Point mutations in a 63-residue minibinder against a DivIVA domain-containing protein

Target sequence (DivIVA domain-containing protein, Actinokineospora; possibly one domain of it): MSLTPETVREVTFDKAPFGKRGYHEDQVDDFLDRVEAALSGRVALSVAEVREIAFDAAPRVKRGYNEDQVDEFLDSVAAELQARAVEDALKVIPANSEAPYLPLPPAPPGTRGYHPTDVERLAHLLDRAANEHGAGPTAEQVEGLRIGLSAYPGQGYHPGAVDAIKDAWLAVLRRR
Starting binder sequence: MSSREEFEELVRAVEEFLERHPDDEGGLAIYLRWLLEKVRAGELDFEDVAYQFFKFLVRELRR

Predicted starting complex, target first:
């Protein structure tokens, strides 16, 4: 189930366990306001920002929010933002366009390779990265593309080779 | 530089990388060895759409 602005507005966290300080409640609440605005399309918020946010410990005289519960919720926020970023990147590709040719070895004999459809989506994103400079996909969009295994052994592309190309391009995109 | 000249330069860069890393069994080395096999067999044309991906990958090898 995808997260919505309503889900963020309704989320609650227990207080930190006895003997633990927990996260500073106002700092978490302020960040959740930003998450809600981002899910509503009103502000920008990257996956990296969600993963890198740090909260102070609550004051000693108060028990803050349960850290594990906040961390778990923010993991779900990062996953949602990543999924949306991938969807946005894929929407700009015309529905009938042929996948760019990307020469890749087949999976090793007797093994399941990466699913050709998913690899074709990767090829589209990387073609955009190579040709669309500032308008092309971000690293988060490329990293977030799910690439599954083919249904049967003897199908699909060599996972190591696909990963190598993807990782090389992620390194480039992160430096832009 | 022509596209053919750039492609041949890229092939030489891949060969040099693999010579410096003869025991590398990682996915990049597997891919590059497979790629060279296809180029030497005449199965991969330097005018293929993947040229931009290949050109960029070789620049990363030189860093």
């Amino acid at each position: 189930m995808s997260l919505t602005p309503e889900t963020v507005r309704e989320v609650t966290f227990d207080k930190a366990p006895f003997g633990k300080r927990g996260y500073h409640e106002d700092q978490v609440d302020d960040f959740l306001d930003r998450v809600e605005a981002a899910l509503s399309g009103r502000v920008a918020l990257s996956v990296a920002e969600v993963r890198e946010i740090a909260f102070d410990a609550a004051p000693r005289v108060k028990r803050g929010y349960n850290e594990d519960q906040v961390d778990e919720f923010l993991d779900s926020v990062a996953a949602e933002l990543q999924a949306r970023a991938v969807e946005d990147a894929l929407k700009v590709i015309p529905a009938n366009s042929e996948a760019p040719y990307l020469p890749l070895p087949p999976a090793p004999p007797g093994t399941r390779g990466y699913h050709p459809t998913d690899v074709e989506r990767l090829a589209h994103l990387l073609d955009r990265a190579a040709n669309e400079h500032g308008a092309g996909p971000t690293a988060e969009q490329v990293e977030g593309l799910r690439i599954g295994l083919s249904a049967y052994p003897g199908q699909g592309y060599h996972p190591g080779a696909v990963d190598a190309i993807k990782d090389a391009w992620l390194a480039v995109l992160r430096r832009r | 530089m022509s596209s053919r000249e750039e492609f041949e330069e890229l092939v030489r860069a891949v060969e040099e990388f693999l010579e410096r890393h003869p025991d590398d069994e990682g996915g990049l080395a597997i891919y590059l060895r497979w790629l060279l096999e296809k180029v030497r067999a005449g199965e991969l044309d330097f005018e293929d759409v993947a040229y931009q991906f290949f050109k960029f990958l070789v620049r990363e090898l030189r860093r």

The site on the target has two parts. One is a proline-rich loop, Y101 to P106, with H158 nearby. The other is a helical surface built from L126 to N131 and G160 to R175, mostly greasy but with D127, N131 and R175 adding polarity. The binder covers it with helix 2 (L28, I30, Y31, W34), a loop (L44, D48) and helix 3 (A50, F53, F56, E60). Everything here, structures and binding outcomes alike, is computed; nothing was measured. Each candidate is compared with the parent sequence, meaning the best design so far.

1. The first candidate carries I to V at position 30, L to I at position 35 and L to I at position 57. In the parent sequence, I30 sits against target H158, while L35 and L57 only come near target P103 and A168. Annotation for the binder: this trio is predicted to make it bind the target no differently, so the parent sequence stays. V30 keeps H158, I35 now rests on P103 and I57 reaches target I165, but Y31 loses its hydrogen bond to the P103 backbone. Trading one aliphatic side chain for another probably changes too little to matter.

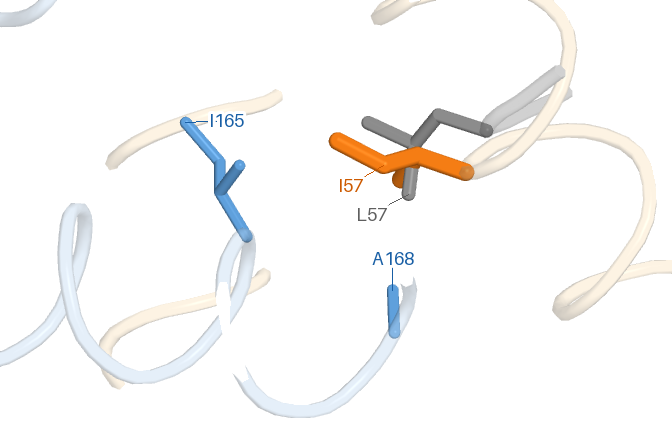
Binder L57I, with the old side chain in gray, the new one in orange and target residues I165 and A168 in blue. Throughout, dashed lines are the polar contacts of just the one model drawn; the text goes by what most predictions agree on, which may be fewer bonds.

2. Next, L to N at position 28 and Y to E at position 31. L28 lies against target A164; Y31 touches L104, P105, A161 and I165 and hydrogen-bonds to the P103 backbone. So, the double variant versus the parent sequence: it is predicted to bind far weaker, and it is dropped. The model finds no reliable placement, so there are no new contacts to read. A likely reason is that a charge and an amide replace greasy surface, though the pair can't be split.

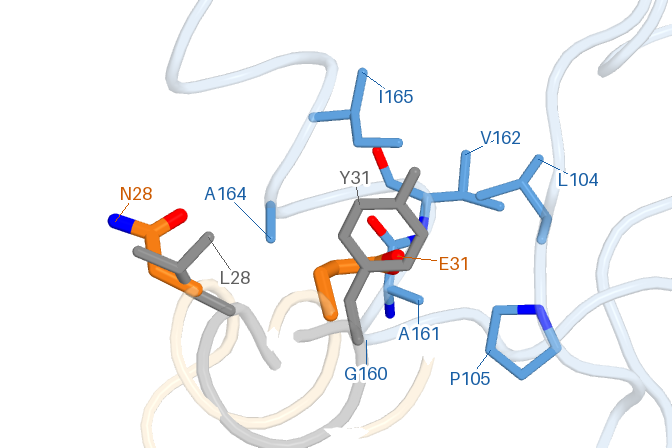
Y31E and L28N laid onto the earlier design's pose, near target L104, P105, A161, A164 and I165.

3. This candidate has A to Y at position 50 and F to Y at position 56. A50 shares a backbone-to-backbone hydrogen bond with target Y101 and touches P103; F56 stacks up against target W169. With both mutations, the binder likely ranks above the parent sequence, and the pair becomes the new parent. Y50 now hydrogen-bonds to target D127 and N131, and Y56 hydrogen-bonds to H133 while touching A130 and W169. Tyrosine probably helps by pairing an aromatic ring with a polar group, but which position matters more is unknown.

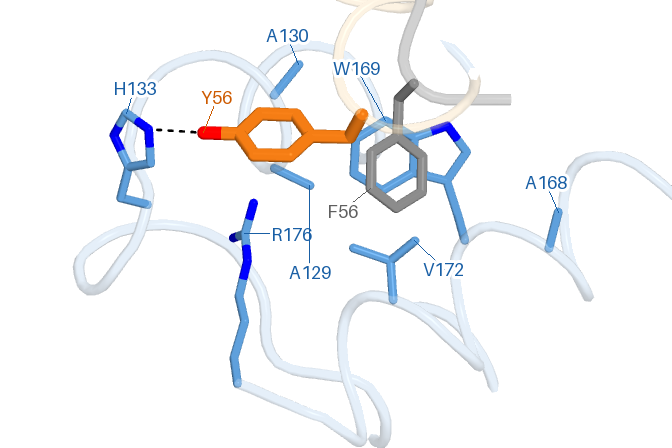
Binder F56Y beside target A130, H133, W169 and V172.

4. Now Y to Q at position 31 and W to Q at position 34. Y31 has the contacts described in candidate 2, and W34 covers target P103, L104 and P105. Checked in silico, the pair looks like a large binder downgrade, so the parent sequence stays. Again there is no trustworthy pose. Glutamine is polar and lacks an aromatic ring, which probably suits this proline-rich loop badly.

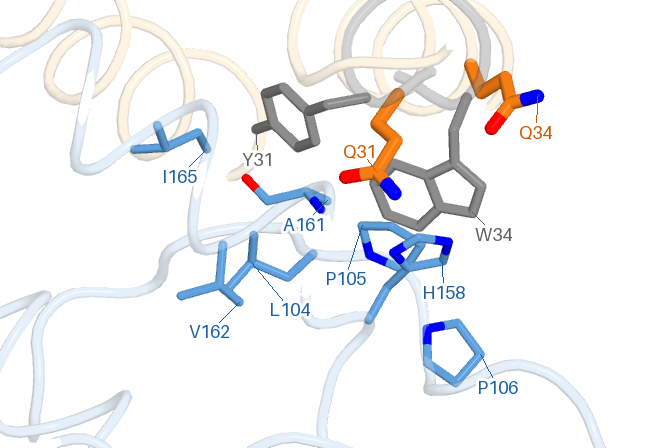
Y31Q and W34Q laid onto the earlier design's pose, near target L104, P105, H158, A161 and I165.

5. Here Y to F at position 31 joins F to W at position 53. Y31 is as before; F53 fills in against target L102, L126, I165 and W169. The double variant's predicted binding underperforms the parent sequence, which is kept. F31 still meets L104, P105 and I165 but loses the hydrogen bond to P103. W53 adds A123 and D127, and its backbone hydrogen-bonds to W169, while Y50 lets go of D127 and N131. The lost polar contacts may outweigh the extra ring surface.

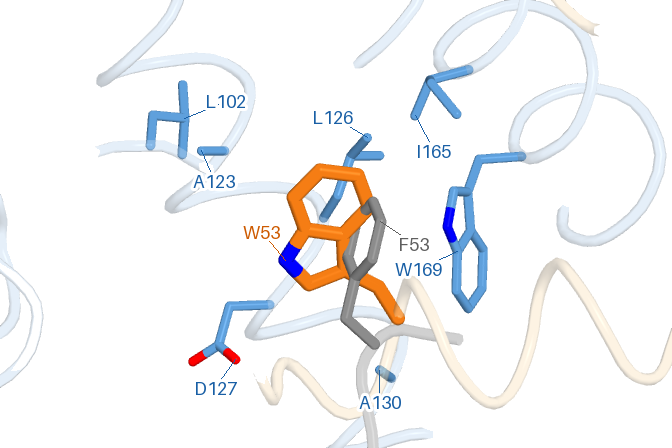
Binder F53W among target L102, A123, L126, D127, I165 and W169.

6. Three mutations: Y to H at position 31, W to Y at position 34 and Y to F at position 56. Y31 and W34 hold the proline-rich loop as described, and Y56 touches target A130, H133 and W169, with a hydrogen bond to H133. log: mut = Y31H + W34Y + Y56F vs ref = parent sequence -> predicted worse, not carried forward. H31 keeps its hydrogen bond to the P103 backbone, and Y34 gains one to the L104 backbone. F56 has no hydroxyl, so the H133 bond goes, and Y50 loses N131. Those polar losses may explain the drop, but the trio can't be untangled.

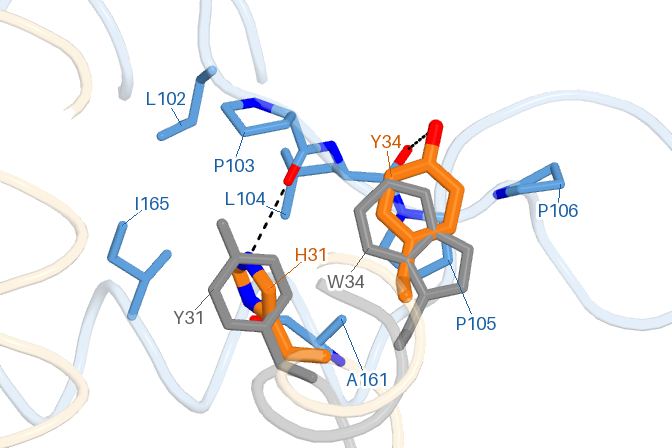
Binder Y31H and W34Y along target P103, L104, P105, A161 and I165.

7. W to Y at position 34 returns, this time with F to H at position 53. W34 covers target P103, L104 and P105; F53 sits among L102, L126, I165 and W169. Annotation for the binder: the pair is predicted to make it bind the target no differently, and the parent sequence stays. Y34 keeps its loop contacts and adds the L104 backbone hydrogen bond. H53 hydrogen-bonds to W169 but gives up L102 and I165, and Y50 loses N131. Polar gains and losses plausibly cancel.

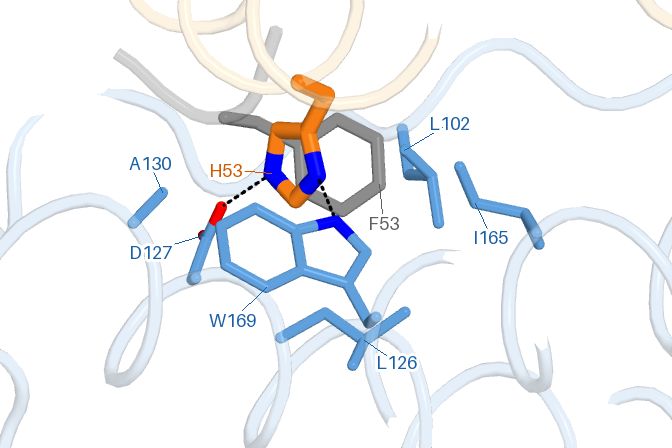
Binder F53H near target L102, L126, A130, I165 and W169.

8. Y to H at position 31 is now paired with F to H at position 53. Both old residues have the contacts already given. So, the double-histidine variant versus the parent sequence: it is predicted to bind tighter, and it becomes the new parent. The pose shifts. H31 hydrogen-bonds to the backbones of target P103 and A161, while H53 keeps all four of its neighbors and adds a hydrogen bond to W169. Y50 moves from D127 to P103. Histidine is both aromatic and polar, which probably suits these mixed surroundings, though the two changes aren't separated.

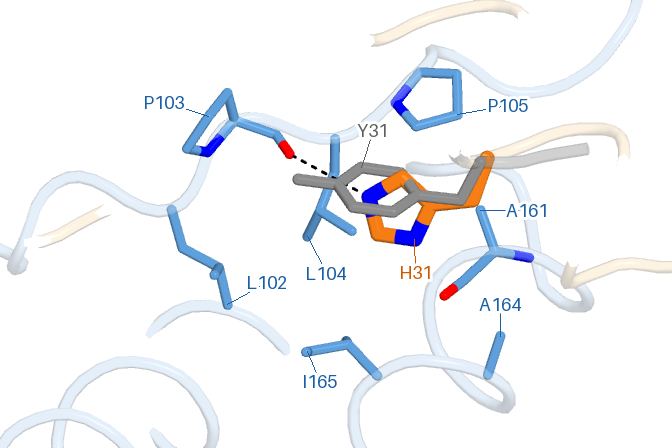
Binder Y31H near target P103, L104, P105, A161 and I165.

9. The next mutations are G to Y at position 27 and Y to D at position 50. G27 lies close to target G160, A161 and A164 without a firm contact; Y50 rests on P103. With both, the binder likely ranks far below the parent sequence, which is retained. No dependable pose comes out. Bulk at a close-fitting glycine or a charge beside a proline could each be to blame.

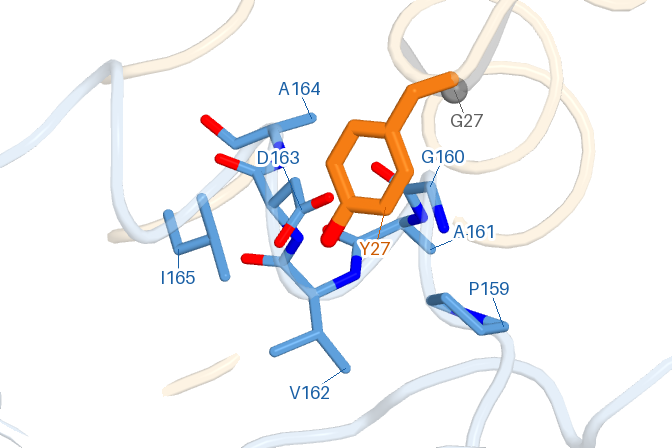
G27Y laid onto the earlier design's pose, near target G160, A161, A164 and I165.

10. This one combines W to Y at position 34, V to P at position 49 and Y to F at position 56. W34 covers the same loop residues, V49 merely approaches target D127, and Y56 now touches W169 and V172. Checked in silico, the trio looks like a binder downgrade and is not carried forward. Y34 gains the L104 backbone hydrogen bond, P49 finds no lasting contact, and F56 touches just what Y56 did. H31 loses P105, and L44 loses Y101 and P103. These contacts don't clearly explain the result.

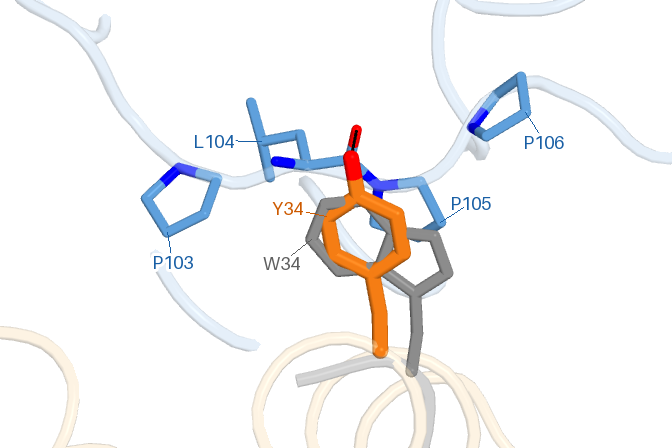
Binder W34Y against target P103, L104, P105 and P106.

11. Another trio: I to S at position 30, L to F at position 44 and Y to F at position 56. I30 sits against target H158, L44 against Y101 and P103, and Y56 against W169 and V172. The triple variant's predicted binding falls far short of the parent sequence, which stays. There is no usable pose. Small, polar serine probably gives up greasy contact at position 30, but the blame can't be assigned.

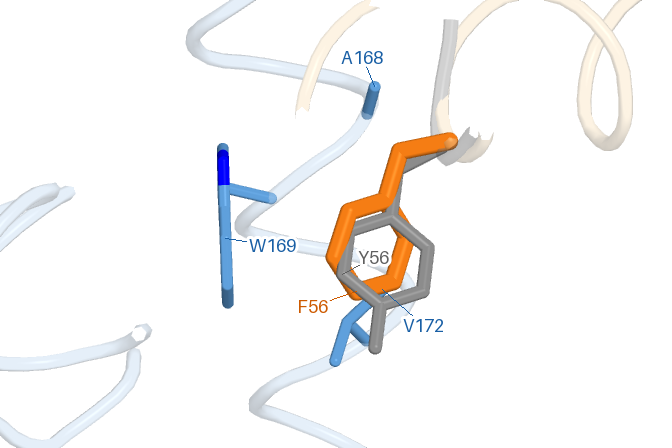
Y56F laid onto the earlier design's pose, near target A168, W169 and V172.

12. Here come Y to F at position 50, Y to I at position 56 and L to V at position 57. Y50 rests on target P103, Y56 on W169 and V172, and L57 on A164 and I165. log: mut = Y50F + Y56I + L57V vs ref = parent sequence -> predicted worse, parent kept. F50 adds Y101 and I56 adds A168, but V57 loses A164, and H31 loses its hydrogen bond to the A161 backbone. Less polarity at two positions and a smaller side chain at the third may all contribute.

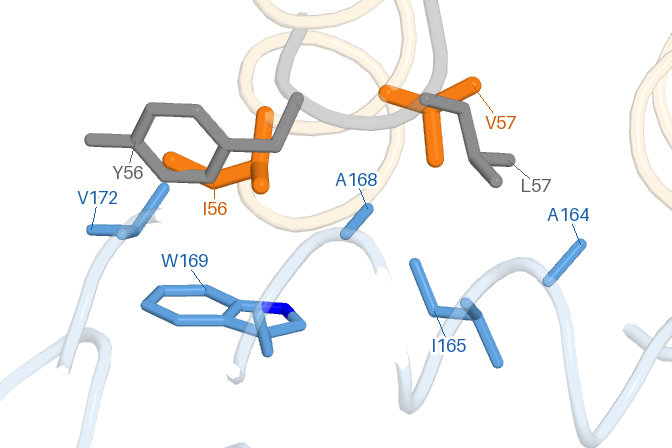
Binder Y56I and L57V near target A164, I165, A168, W169 and V172.

13. W to Y at position 34 and V to P at position 49 reappear, now with Y to A at position 50. W34 covers P103, L104 and P105, V49 only approaches D127, and Y50 rests on P103. Annotation for the binder: this trio is predicted to make it bind the target far better, and it becomes the new parent. Y34 adds the L104 backbone hydrogen bond, P49 touches Y101, and A50 still meets P103. Elsewhere, H53 gains a hydrogen bond to D127 and Q52 reaches W169. Candidate 10 shares two of these mutations and did worse, so the third position matters; a small residue at 50 may simply fit better.

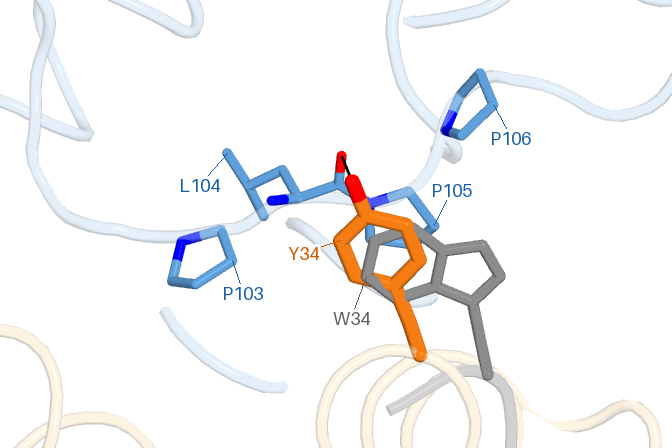
Binder W34Y beside target P103, L104, P105 and P106.

14. Then H to M at position 53 and Y to D at position 56. H53 touches target L102, L126 and W169 and hydrogen-bonds to D127 and W169; Y56 touches W169 and V172. So, this variant versus the parent sequence: it is predicted to bind far weaker, and the parent stays. No solid pose emerges. Methionine can't replace histidine's side-chain hydrogen bonds, and aspartate puts a charge against greasy surface; either could be the cause.

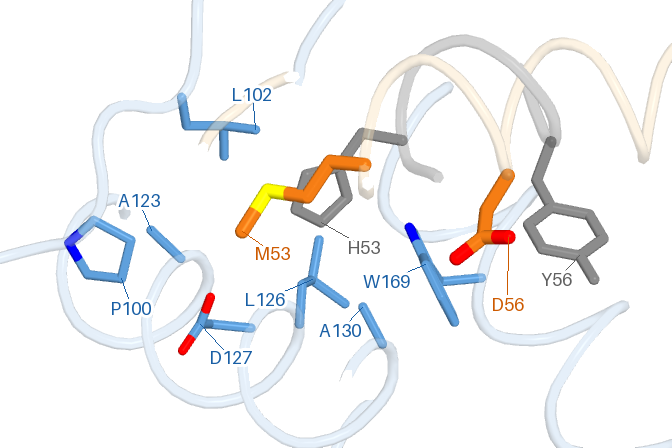
Binder H53M and Y56D near target L102, L126, D127, A130 and W169.

15. I to V at position 30 and L to I at position 35 come back without the position 57 change. I30 sits against target H158 and L35 against P103. With both mutations, the binder likely ranks alongside the parent sequence, which is kept. V30 holds H158 and adds P105, and I35 stays on P103. Similar size and greasiness probably explain the tie.

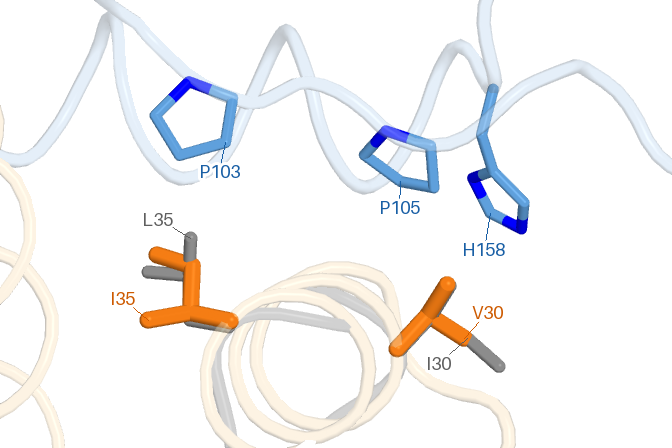
Binder I30V and L35I near target P103, P105 and H158.

16. P to M at position 49 goes with H to F at position 53. P49 touches target Y101, and H53 has the contacts listed in candidate 14. Checked in silico, the pair looks like a large binder downgrade, so the parent sequence stays. The pose shifts, neither new residue keeps a lasting target contact, and A50 and Q52 lose theirs. Phenylalanine can't make histidine's side-chain hydrogen bonds, which may be part of it.

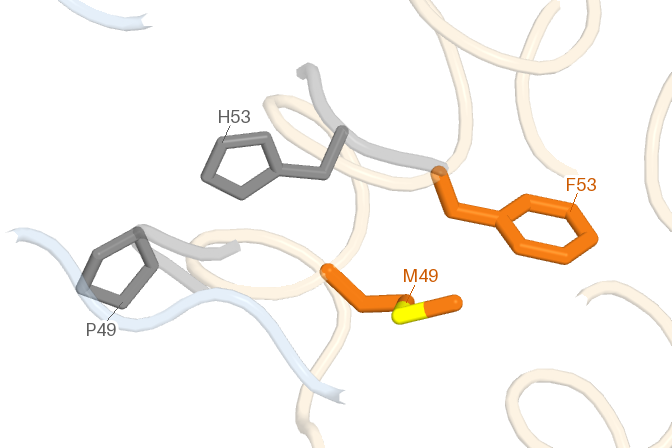
H53F and P49M with the old binder laid onto the new pose, where no target residue is close enough to be drawn.

The overall best is the parent sequence set by candidate 13, predicted to bind far better than the starting design. It differs at positions 31, 34, 49, 53 and 56; position 50 is alanine again.

Best binder sequence: MSSREEFEELVRAVEEFLERHPDDEGGLAIHLRYLLEKVRAGELDFEDPAYQHFKYLVRELRR

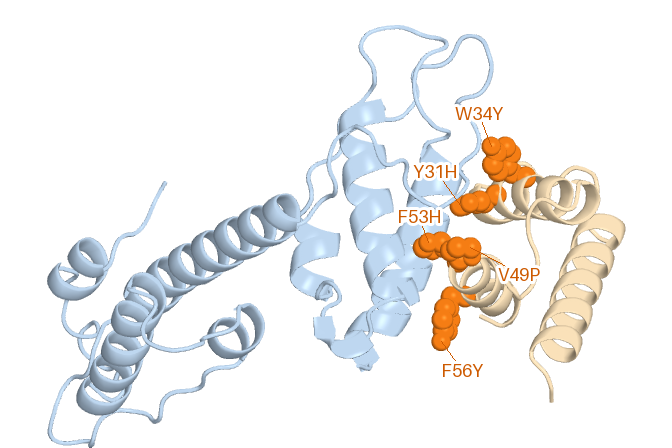
The whole complex, with the target in pale blue, the binder in pale orange and the side chains that differ from the start as orange spheres.

So what does this target want from a binder? On helix 2, the predictions favor aromatic side chains with some polarity facing the proline-rich loop: histidine at 31 and tyrosine at 34. Both also appear in losing combinations, so neither is a guaranteed gain, but glutamine at both positions goes with a collapse. Positions 30 and 35 want a medium-sized greasy residue, and valine or isoleucine does about as well as the original.

On helix 3, histidine at 53 looks best placed, bonding to D127 and W169 while touching greasy neighbors. Tyrosine at 56 is favored over phenylalanine, isoleucine and aspartate, though those were only tried in company. Position 50 is context-dependent: tyrosine arrives with one gain, and alanine with a larger one. Proline at 49 appears in both a loser and the best design, so its own worth is open.

What to avoid, as far as the predictions go: charges at 31, 50 and 56, and bulk at glycine 27. Each was tested alongside another mutation, so treat these as strong hints rather than isolated effects.